# A nanobody against a ricin B lectin domain

The starting design is a nanobody (VHH) that sets all three CDR loops, and a little framework, against the strands and neighbouring loops of a ricin B lectin domain-containing protein from Streptomycetaceae. All structures and outcomes described here are computed, and none has been measured.

Target sequence: MAQLESGLYTIQSGDARIGRARHEALDLSPKAVFANTDDQEAVWLVEAYPNNHYRLYAKGAPTAVEDLQPAGPLVSLLLDQGDAPEWELIPVDGVPDTYRIKSPQGSSWTVLEPGRQSRIEVIPVLEGSTAFTFARIGR

Starting nanobody: QVQLQESGGGLVQAGGSLRLSCAASGNTRIIYVMGWYRQAPGKEREFVAAIFRSGSPVYADSVKGRFTISRDNAKNTVYLQMNSLKPEDTAVYYCASNIYTYWGQGTQVTVSS

A model of the two together, with the target as the first chain:
Amino acid sequence: MAQLESGLYTIQSGDARIGRARHEALDLSPKAVFANTDDQEAVWLVEAYPNNHYRLYAKGAPTAVEDLQPAGPLVSLLLDQGDAPEWELIPVDGVPDTYRIKSPQGSSWTVLEPGRQSRIEVIPVLEGSTAFTFARIGR
Amino acid sequence: QVQLQESGGGLVQAGGSLRLSCAASGNTRIIYVMGWYRQAPGKEREFVAAIFRSGSPVYADSVKGRFTISRDNAKNTVYLQMNSLKPEDTAVYYCASNIYTYWGQGTQVTVSS
């Protein structure tokens, strides 16, 4: 049973780096999370919880579905009032450090346009949800 | 804006101990994780330790078992207890919040043999 440790990571889907944009508005509104981000440092913080559940932090702020809906674009909540979920990481059989990422409502992180910078969508999928590879950094 | 102020650096003999503090001020409700990085002359800045708001810590392999990070949420302050110090721990230690979004000015730690 693969278990991800708490720590600093990069996240990729194939060759697509996942993260918040390099340049963002300076306000405290929720920030979009992209596949193929232009941020070369796109560092994630992973906080492990029981039962293969995790909080995932982009640029240090926890992630959630926009407007806390059951499905929609993934955002980083700069002002989280306890609403950011614990994501379930489901290992991809036979592929190390690679997971499907599922919300408590059953929606999955999905890259719909893998060839360009695009928002991560958290949507219901039955099969073939996007796989994400976590690489530990900070030694 | 968040401001971070380190303190507690200094000169210590090998095998000794030192405690660093980092006080956060400003809009501290946006801080979910605080931690420490260090940079020795001529080397890249490296991760040392971090602590989540929950109190859960993360350590670099090189300091695990010797360093302890802790958090006082009431004071918005993070501490790094450094025991069994070695000359290779000599560096400028930087406090950081939310990984590397906000940085302090750094505090020098020098470990003499």

Numbering runs sequentially along each chain, without an antibody scheme. The binder's Val33, Phe52 and Ile99 gather around target Leu45. Nearby, binder Tyr32 lies against target Tyr57, Ala61 and Pro62, while binder Ser54 hydrogen-bonds to target Glu47. Each trial mutates the template, meaning the best nanobody so far.

## The loops around target Leu45

What happens if Arg29Glu, Ser54Asn, Ile99Leu and Thr101Asp are made together? On the target, the original arginine touches Leu79, the serine bonds to Glu47, the isoleucine covers Val43, Leu45 and Gly60, and the threonine grazes Lys59. Predicted binding is much weaker. No reliable pose emerges, so the cause is unclear.

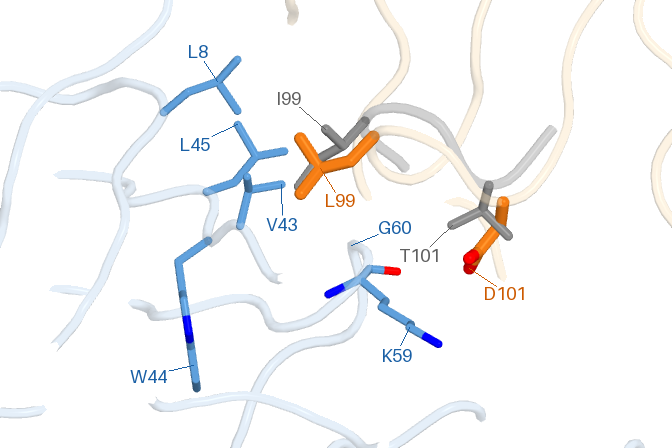
Ile99Leu and Thr101Asp near target Val43, Leu45 and Lys59, with old side chains gray, new ones orange and target residues blue. In every panel, a dashed line is a polar contact in that particular model; the text goes by what most predictions agree on, which may be fewer bonds.

What does Ile99Leu do alone, over target Val43, Leu45 and Gly60? It is predicted to be neutral, and the template keeps isoleucine. Leucine holds the first two contacts and trades Gly60 for target Leu8, suggesting that this hydrophobic patch accepts either isomer.

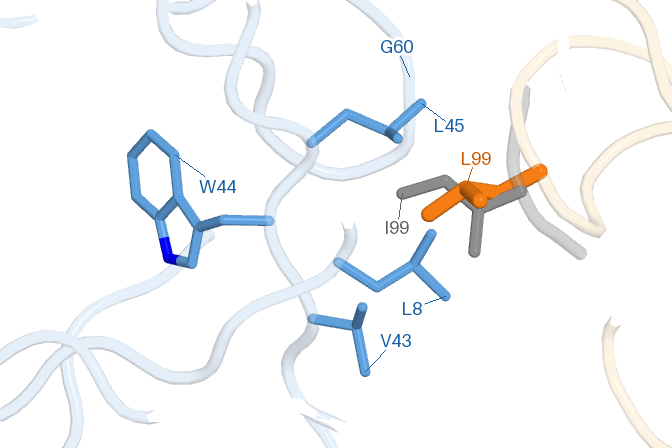
Ile99Leu beside target Leu8, Val43, Leu45 and Gly60.

How about Ile99Val at that patch, with Ile30Met, Ser54Phe and Thr101Ile, where the old residues meet target Leu28, Glu47 and, faintly, Lys59? The calculation strongly disfavors the set and cannot place it with confidence. Phenylalanine cannot make serine's hydrogen bond, which may contribute.

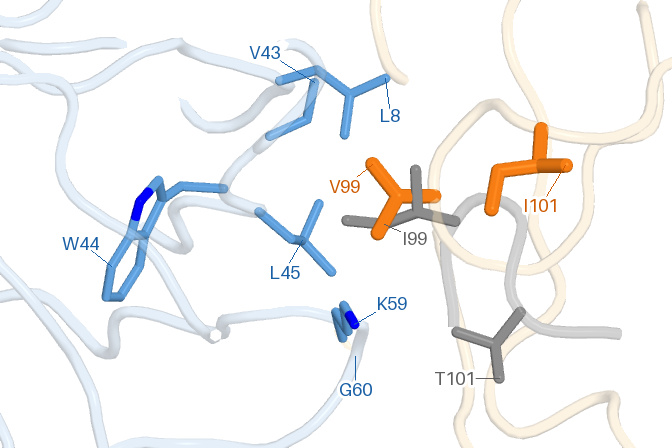
Ile99Val and Thr101Ile near target Val43, Leu45 and Lys59.

## CDR2 and its CDR1 neighbours

Binder Phe52 rests on target Leu45, Val46, Glu47 and Tyr57. What if Phe52Arg comes with Arg29Ile, Ile30Leu and Ser54Met, changing the partners of target Leu79, Leu28 and Glu47? This variant is expected to be a much weaker binder. Its pose is uncertain, though a charge on a largely hydrophobic surface is one possible cause.

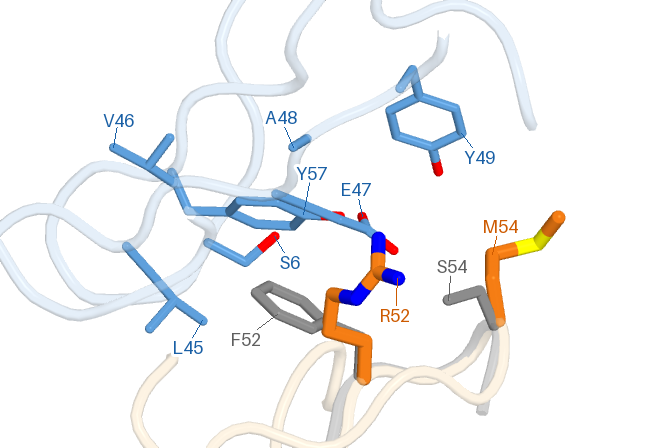
Phe52Arg and Ser54Met, laid onto the template's pose, near target Leu45, Glu47 and Tyr57.

Binder Val58 touches target Ser6 and Gly7, so what follows from Val58Ala? Predicted binding is much stronger, and this becomes the template. Alanine retains the Ser6 contact, the backbone of binder Tyr59 gains a hydrogen bond to target Arg136, and binder Val33 reaches target Tyr57. The smaller side chain probably lets this edge settle closer, even though binder Asp61 approaches the like charge of target Glu5 and binder Phe47 leaves target Gly138.

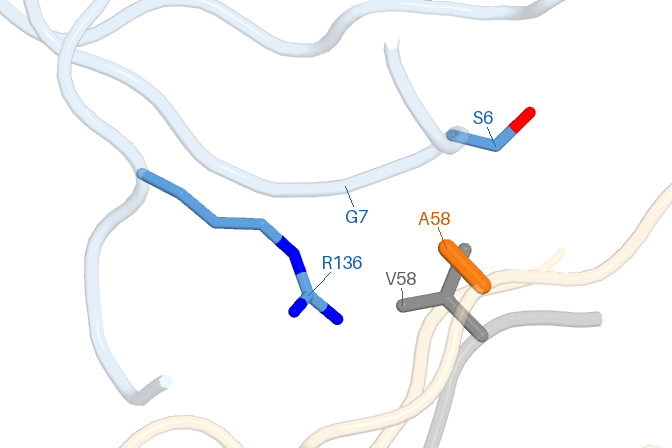
Val58Ala beside target Ser6, Gly7 and Arg136.

How does the design respond to Tyr32Gln, Phe52Tyr, Arg53Thr and Ser56Asp? Both original rings contact target Tyr57, while the arginine brushes target Asp80 and the serine brushes target Ser6 and Glu47. It is predicted to bind far worse, with no dependable pose. Altering both well-packed rings could be costly, but no mutation is isolated.

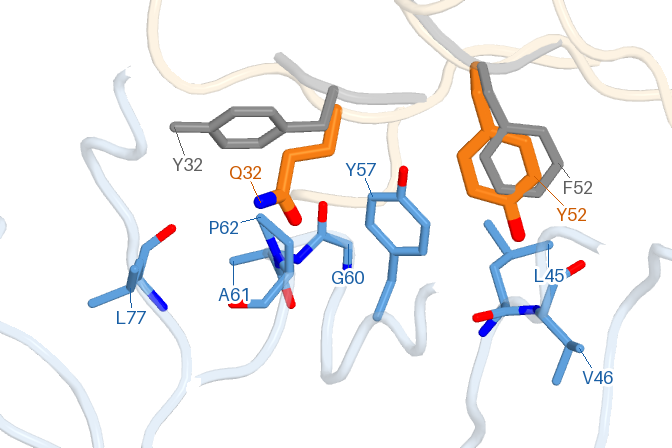
Tyr32Gln and Phe52Tyr, laid onto the template's pose, near target Leu45, Tyr57 and Pro62.

What about Ser54Asp alone, where serine hydrogen-bonds to target Glu47? It is predicted to be strongly deleterious. There is no trustworthy pose to inspect, but replacing a hydrogen-bond donor with a negative charge beside glutamate would plausibly turn attraction into repulsion.

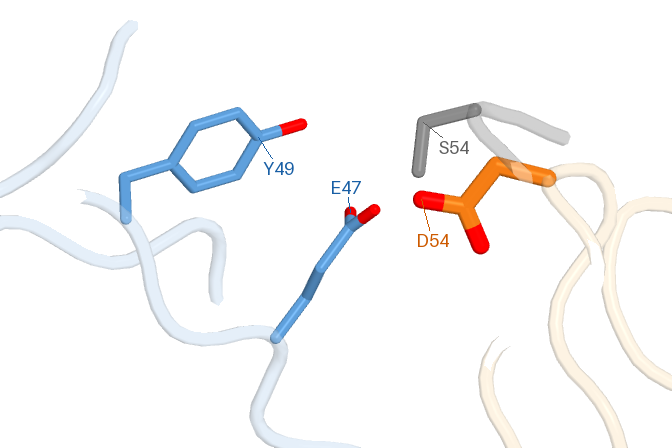
Ser54Asp near target Glu47 and Tyr49.

## The target's Tyr57 and Asp80 region

Binder Tyr32 contacts target Tyr57, Ala61, Pro62, Leu78 and Asp80, bonding to the backbone of the last two. What does Tyr32His do? Predicted binding is stronger, and histidine joins the template. It keeps the Leu78 hydrogen bond and most of the packing, while binder Arg53 takes over bonding to the Asp80 backbone. The smaller ring may give its neighbours room to adjust.

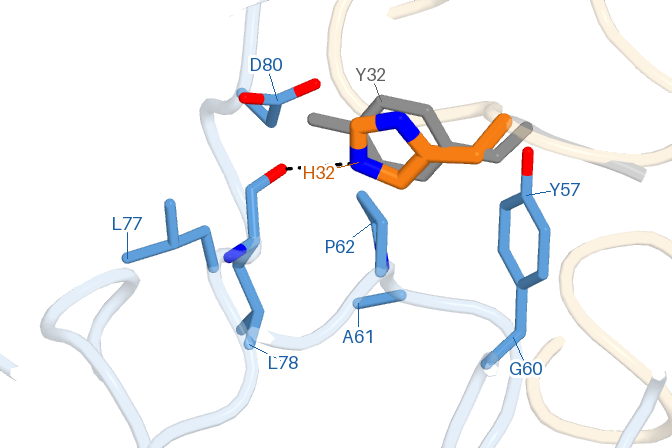
Tyr32His among target Tyr57, Pro62, Leu78 and Asp80.

Where do Ile30His, Arg53Tyr, Ser54Asn and Asn98Ser lead? The old residues meet target Leu28, Asp80, Glu47 and Gly60, respectively. The combination is heavily disfavored by the calculation, and its placement is unresolved. Disturbing the hydrogen bonds to Asp80 and Glu47 together is a possible reason.

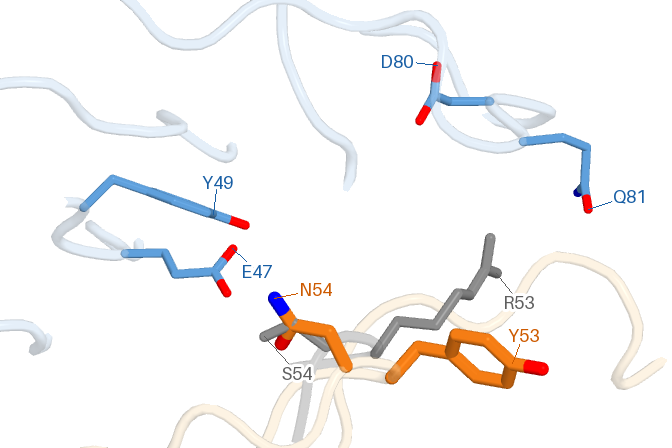
Ser54Asn and Arg53Tyr, laid onto the template's pose, near target Glu47 and Asp80.

## CDR3 and the rim

Binder Ile99 now nestles among target Leu8, Val43, Trp44, Leu45, Lys59 and Gly60. How does Ile99Trp fare? It is predicted to bind worse, so isoleucine stays. Tryptophan keeps only the Leu45 contact, suggesting that its broad, rigid ring fits this patch poorly.

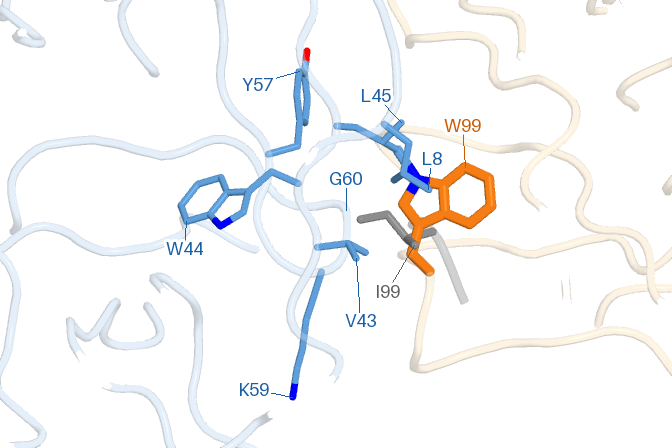
Ile99Trp near target Leu8, Val43, Leu45 and Lys59.

What comes of Arg29Ala, where the arginine now only skims target Leu79 and Gln81? Predicted binding is essentially unchanged, and the template stands. Alanine makes no lasting contact, so the arginine probably contributes little.

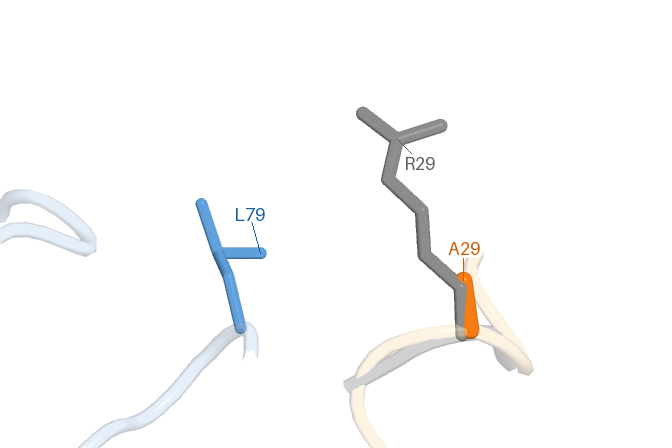
Arg29Ala near target Leu79.

What should we expect from Ser56Asn, Asn98Gly, Tyr100Gly and Thr101Glu? On the target, the serine touches Glu47, the asparagine touches Gly60, the tyrosine lies on Val43 and bonds to the Glu41 backbone, and the threonine grazes Lys59. The set is predicted to be beneficial, and all four enter the template. Binder Asn56 adds a hydrogen bond to target Glu47, and binder Glu101 rests against the oppositely charged target Lys59. These gains may outweigh the contacts that the glycines and binder Ile99 give up, but the credit cannot be divided.

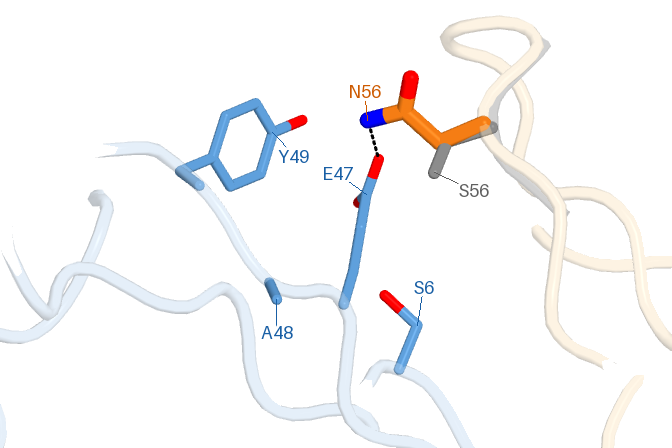
Ser56Asn beside target Ser6 and Glu47.

## The binder's rings and surrounding loops

Binder His32 sits against target Tyr57, Ala61, Pro62 and Asp80 and bonds to the Leu78 backbone. What is the effect of His32Val? Predicted binding is far weaker. Valine touches only target Tyr57 and Gln81, and binder Arg53 loses its bond to target Asp80. The site seems to need a ring that can both pack and donate a hydrogen bond.

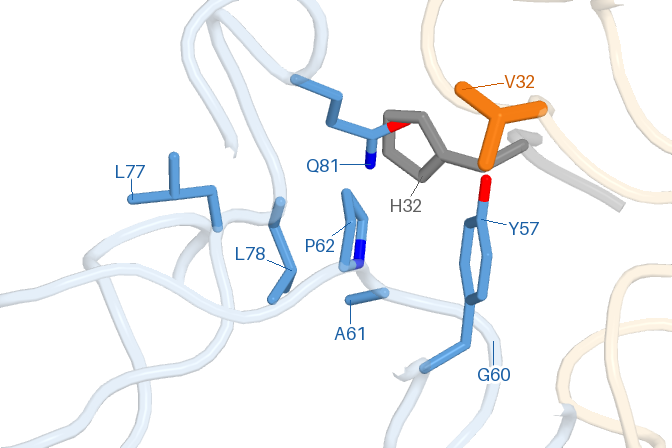
His32Val among target Tyr57, Pro62, Leu78 and Gln81.

And Phe52Arg by itself, replacing the ring that covers target Leu45, Val46, Glu47 and Tyr57? The calculation strongly disfavors it and finds no convincing pose. A flexible, charged side chain is probably a poor substitute for a flat hydrophobic face here.

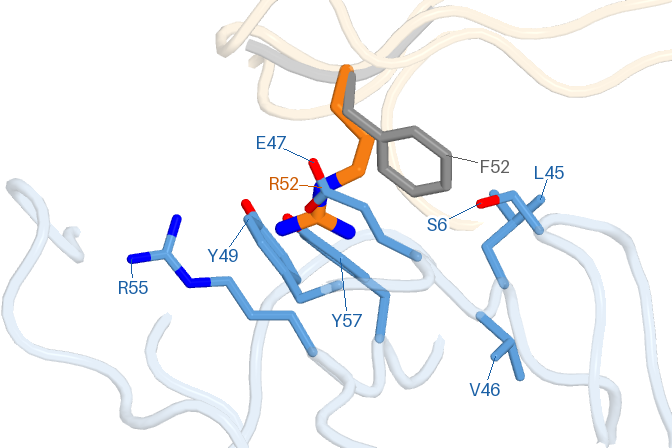
Phe52Arg, laid onto the template's pose, near target Leu45, Glu47 and Tyr57.

Binder Asn27 only brushes target Leu28, so what does Asn27Phe bring? The variant is expected to be a much weaker binder. Phenylalanine finds no steady partner, binder Ile30 leaves target Leu28, and binder His32 loses target Ala61 and its bond to Leu78. The asparagine may therefore help to shape CDR1.

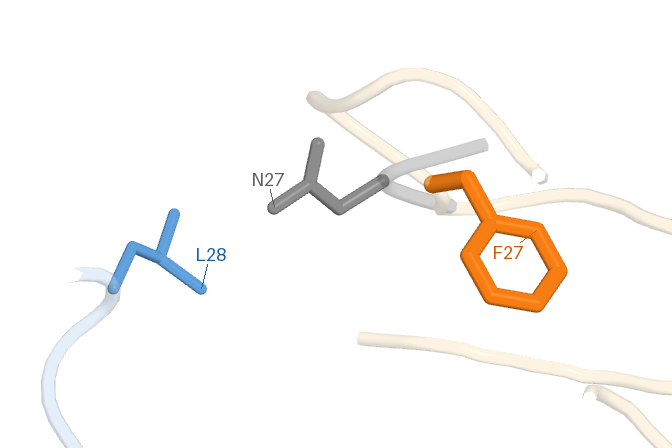
Asn27Phe near target Leu28.

What if Ser54Arg, Pro57His, Ile99Val and Glu101Arg are combined? On the target, the serine bonds to Glu47, the proline grazes Ser6, the isoleucine covers Val43, Leu45 and Lys59, and the glutamate also meets Lys59. The design is predicted to bind much worse, and its pose shifts. Binder Arg54 forms a salt bridge with target Glu86 but lies near target Arg55, binder Arg101 approaches target Arg20, and binder Val99 makes scant contact. Repulsion and lost packing probably outweigh the new bridge.

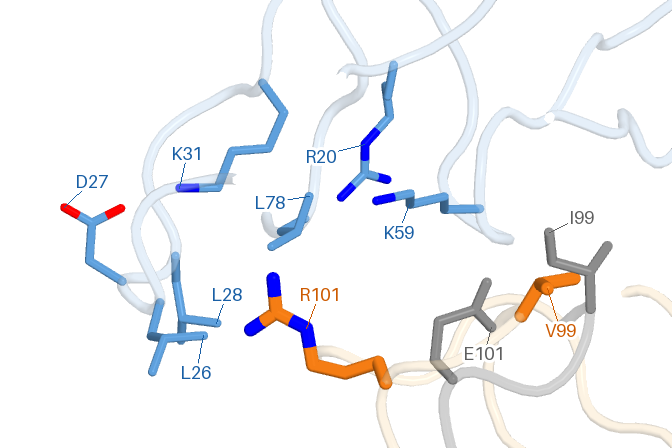
Ile99Val and Glu101Arg with target Arg20, Leu28 and Lys59.

How do Asn27Val, His32Leu, Val33Pro and Glu101Arg act together? On the target, the asparagine skims Leu28, the histidine occupies the site by Pro62 and Leu78, the valine touches Leu45 and Tyr57, and the glutamate meets Lys59. They are predicted to be strongly deleterious. Proline preserves valine's contacts, but leucine hardly reaches the target and the new arginine again nears target Arg20. Binder Ile30 and Arg53 also lose their hold on target Leu28 and Asp80, so several changes may share the blame.

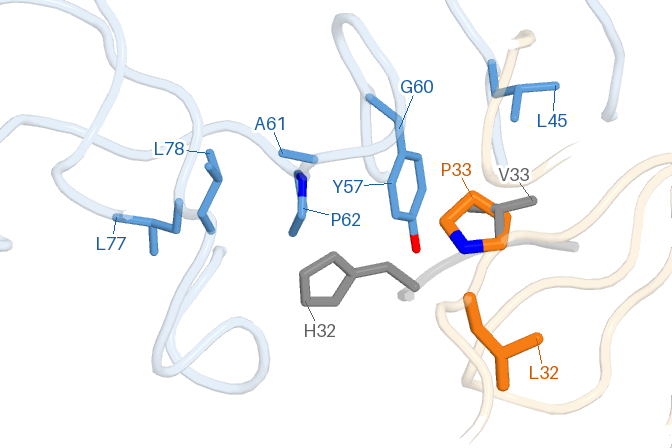
His32Leu and Val33Pro near target Leu45, Tyr57, Pro62 and Leu78.

## The whole interface

The best design carries Tyr32His, Ser56Asn, Val58Ala, Asn98Gly, Tyr100Gly and Thr101Glu. It is predicted to bind far better than the start, through a confidently modelled interface.

Final nanobody: QVQLQESGGGLVQAGGSLRLSCAASGNTRIIHVMGWYRQAPGKEREFVAAIFRSGNPAYADSVKGRFTISRDNAKNTVYLQMNSLKPEDTAVYYCASGIGEYWGQGTQVTVSS

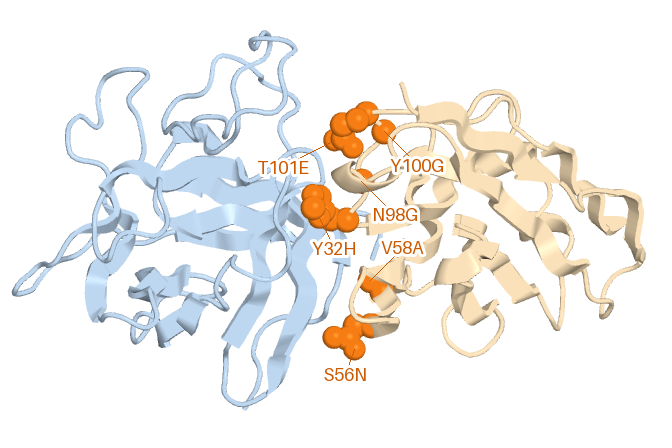
The final complex, with the target pale blue, the binder pale orange and side chains that differ from the start as orange spheres.

What, then, does this target want? At the centre, the predictions favor hydrophobic cover for target Leu45 from binder Phe52, Val33 and an isoleucine or leucine at 99. At binder position 32 they favor a hydrogen-bonding ring, with histidine ahead of tyrosine, and at 58 they clearly prefer alanine to valine.

Around that centre, the favored design offers target Glu47 neutral donors at binder positions 54 and 56, and sets binder Glu101 beside target Lys59. Its framework residues Asp61 and Lys64 form salt bridges with target Arg136 and Glu5, respectively, although each also lies near a like charge.

In the binder, the predictions argue against arginine at 52, aspartate at 54, valine at 32 and tryptophan at 99. They also favor keeping Asn27 over phenylalanine, since a residue that scarcely meets the target may still support those that do.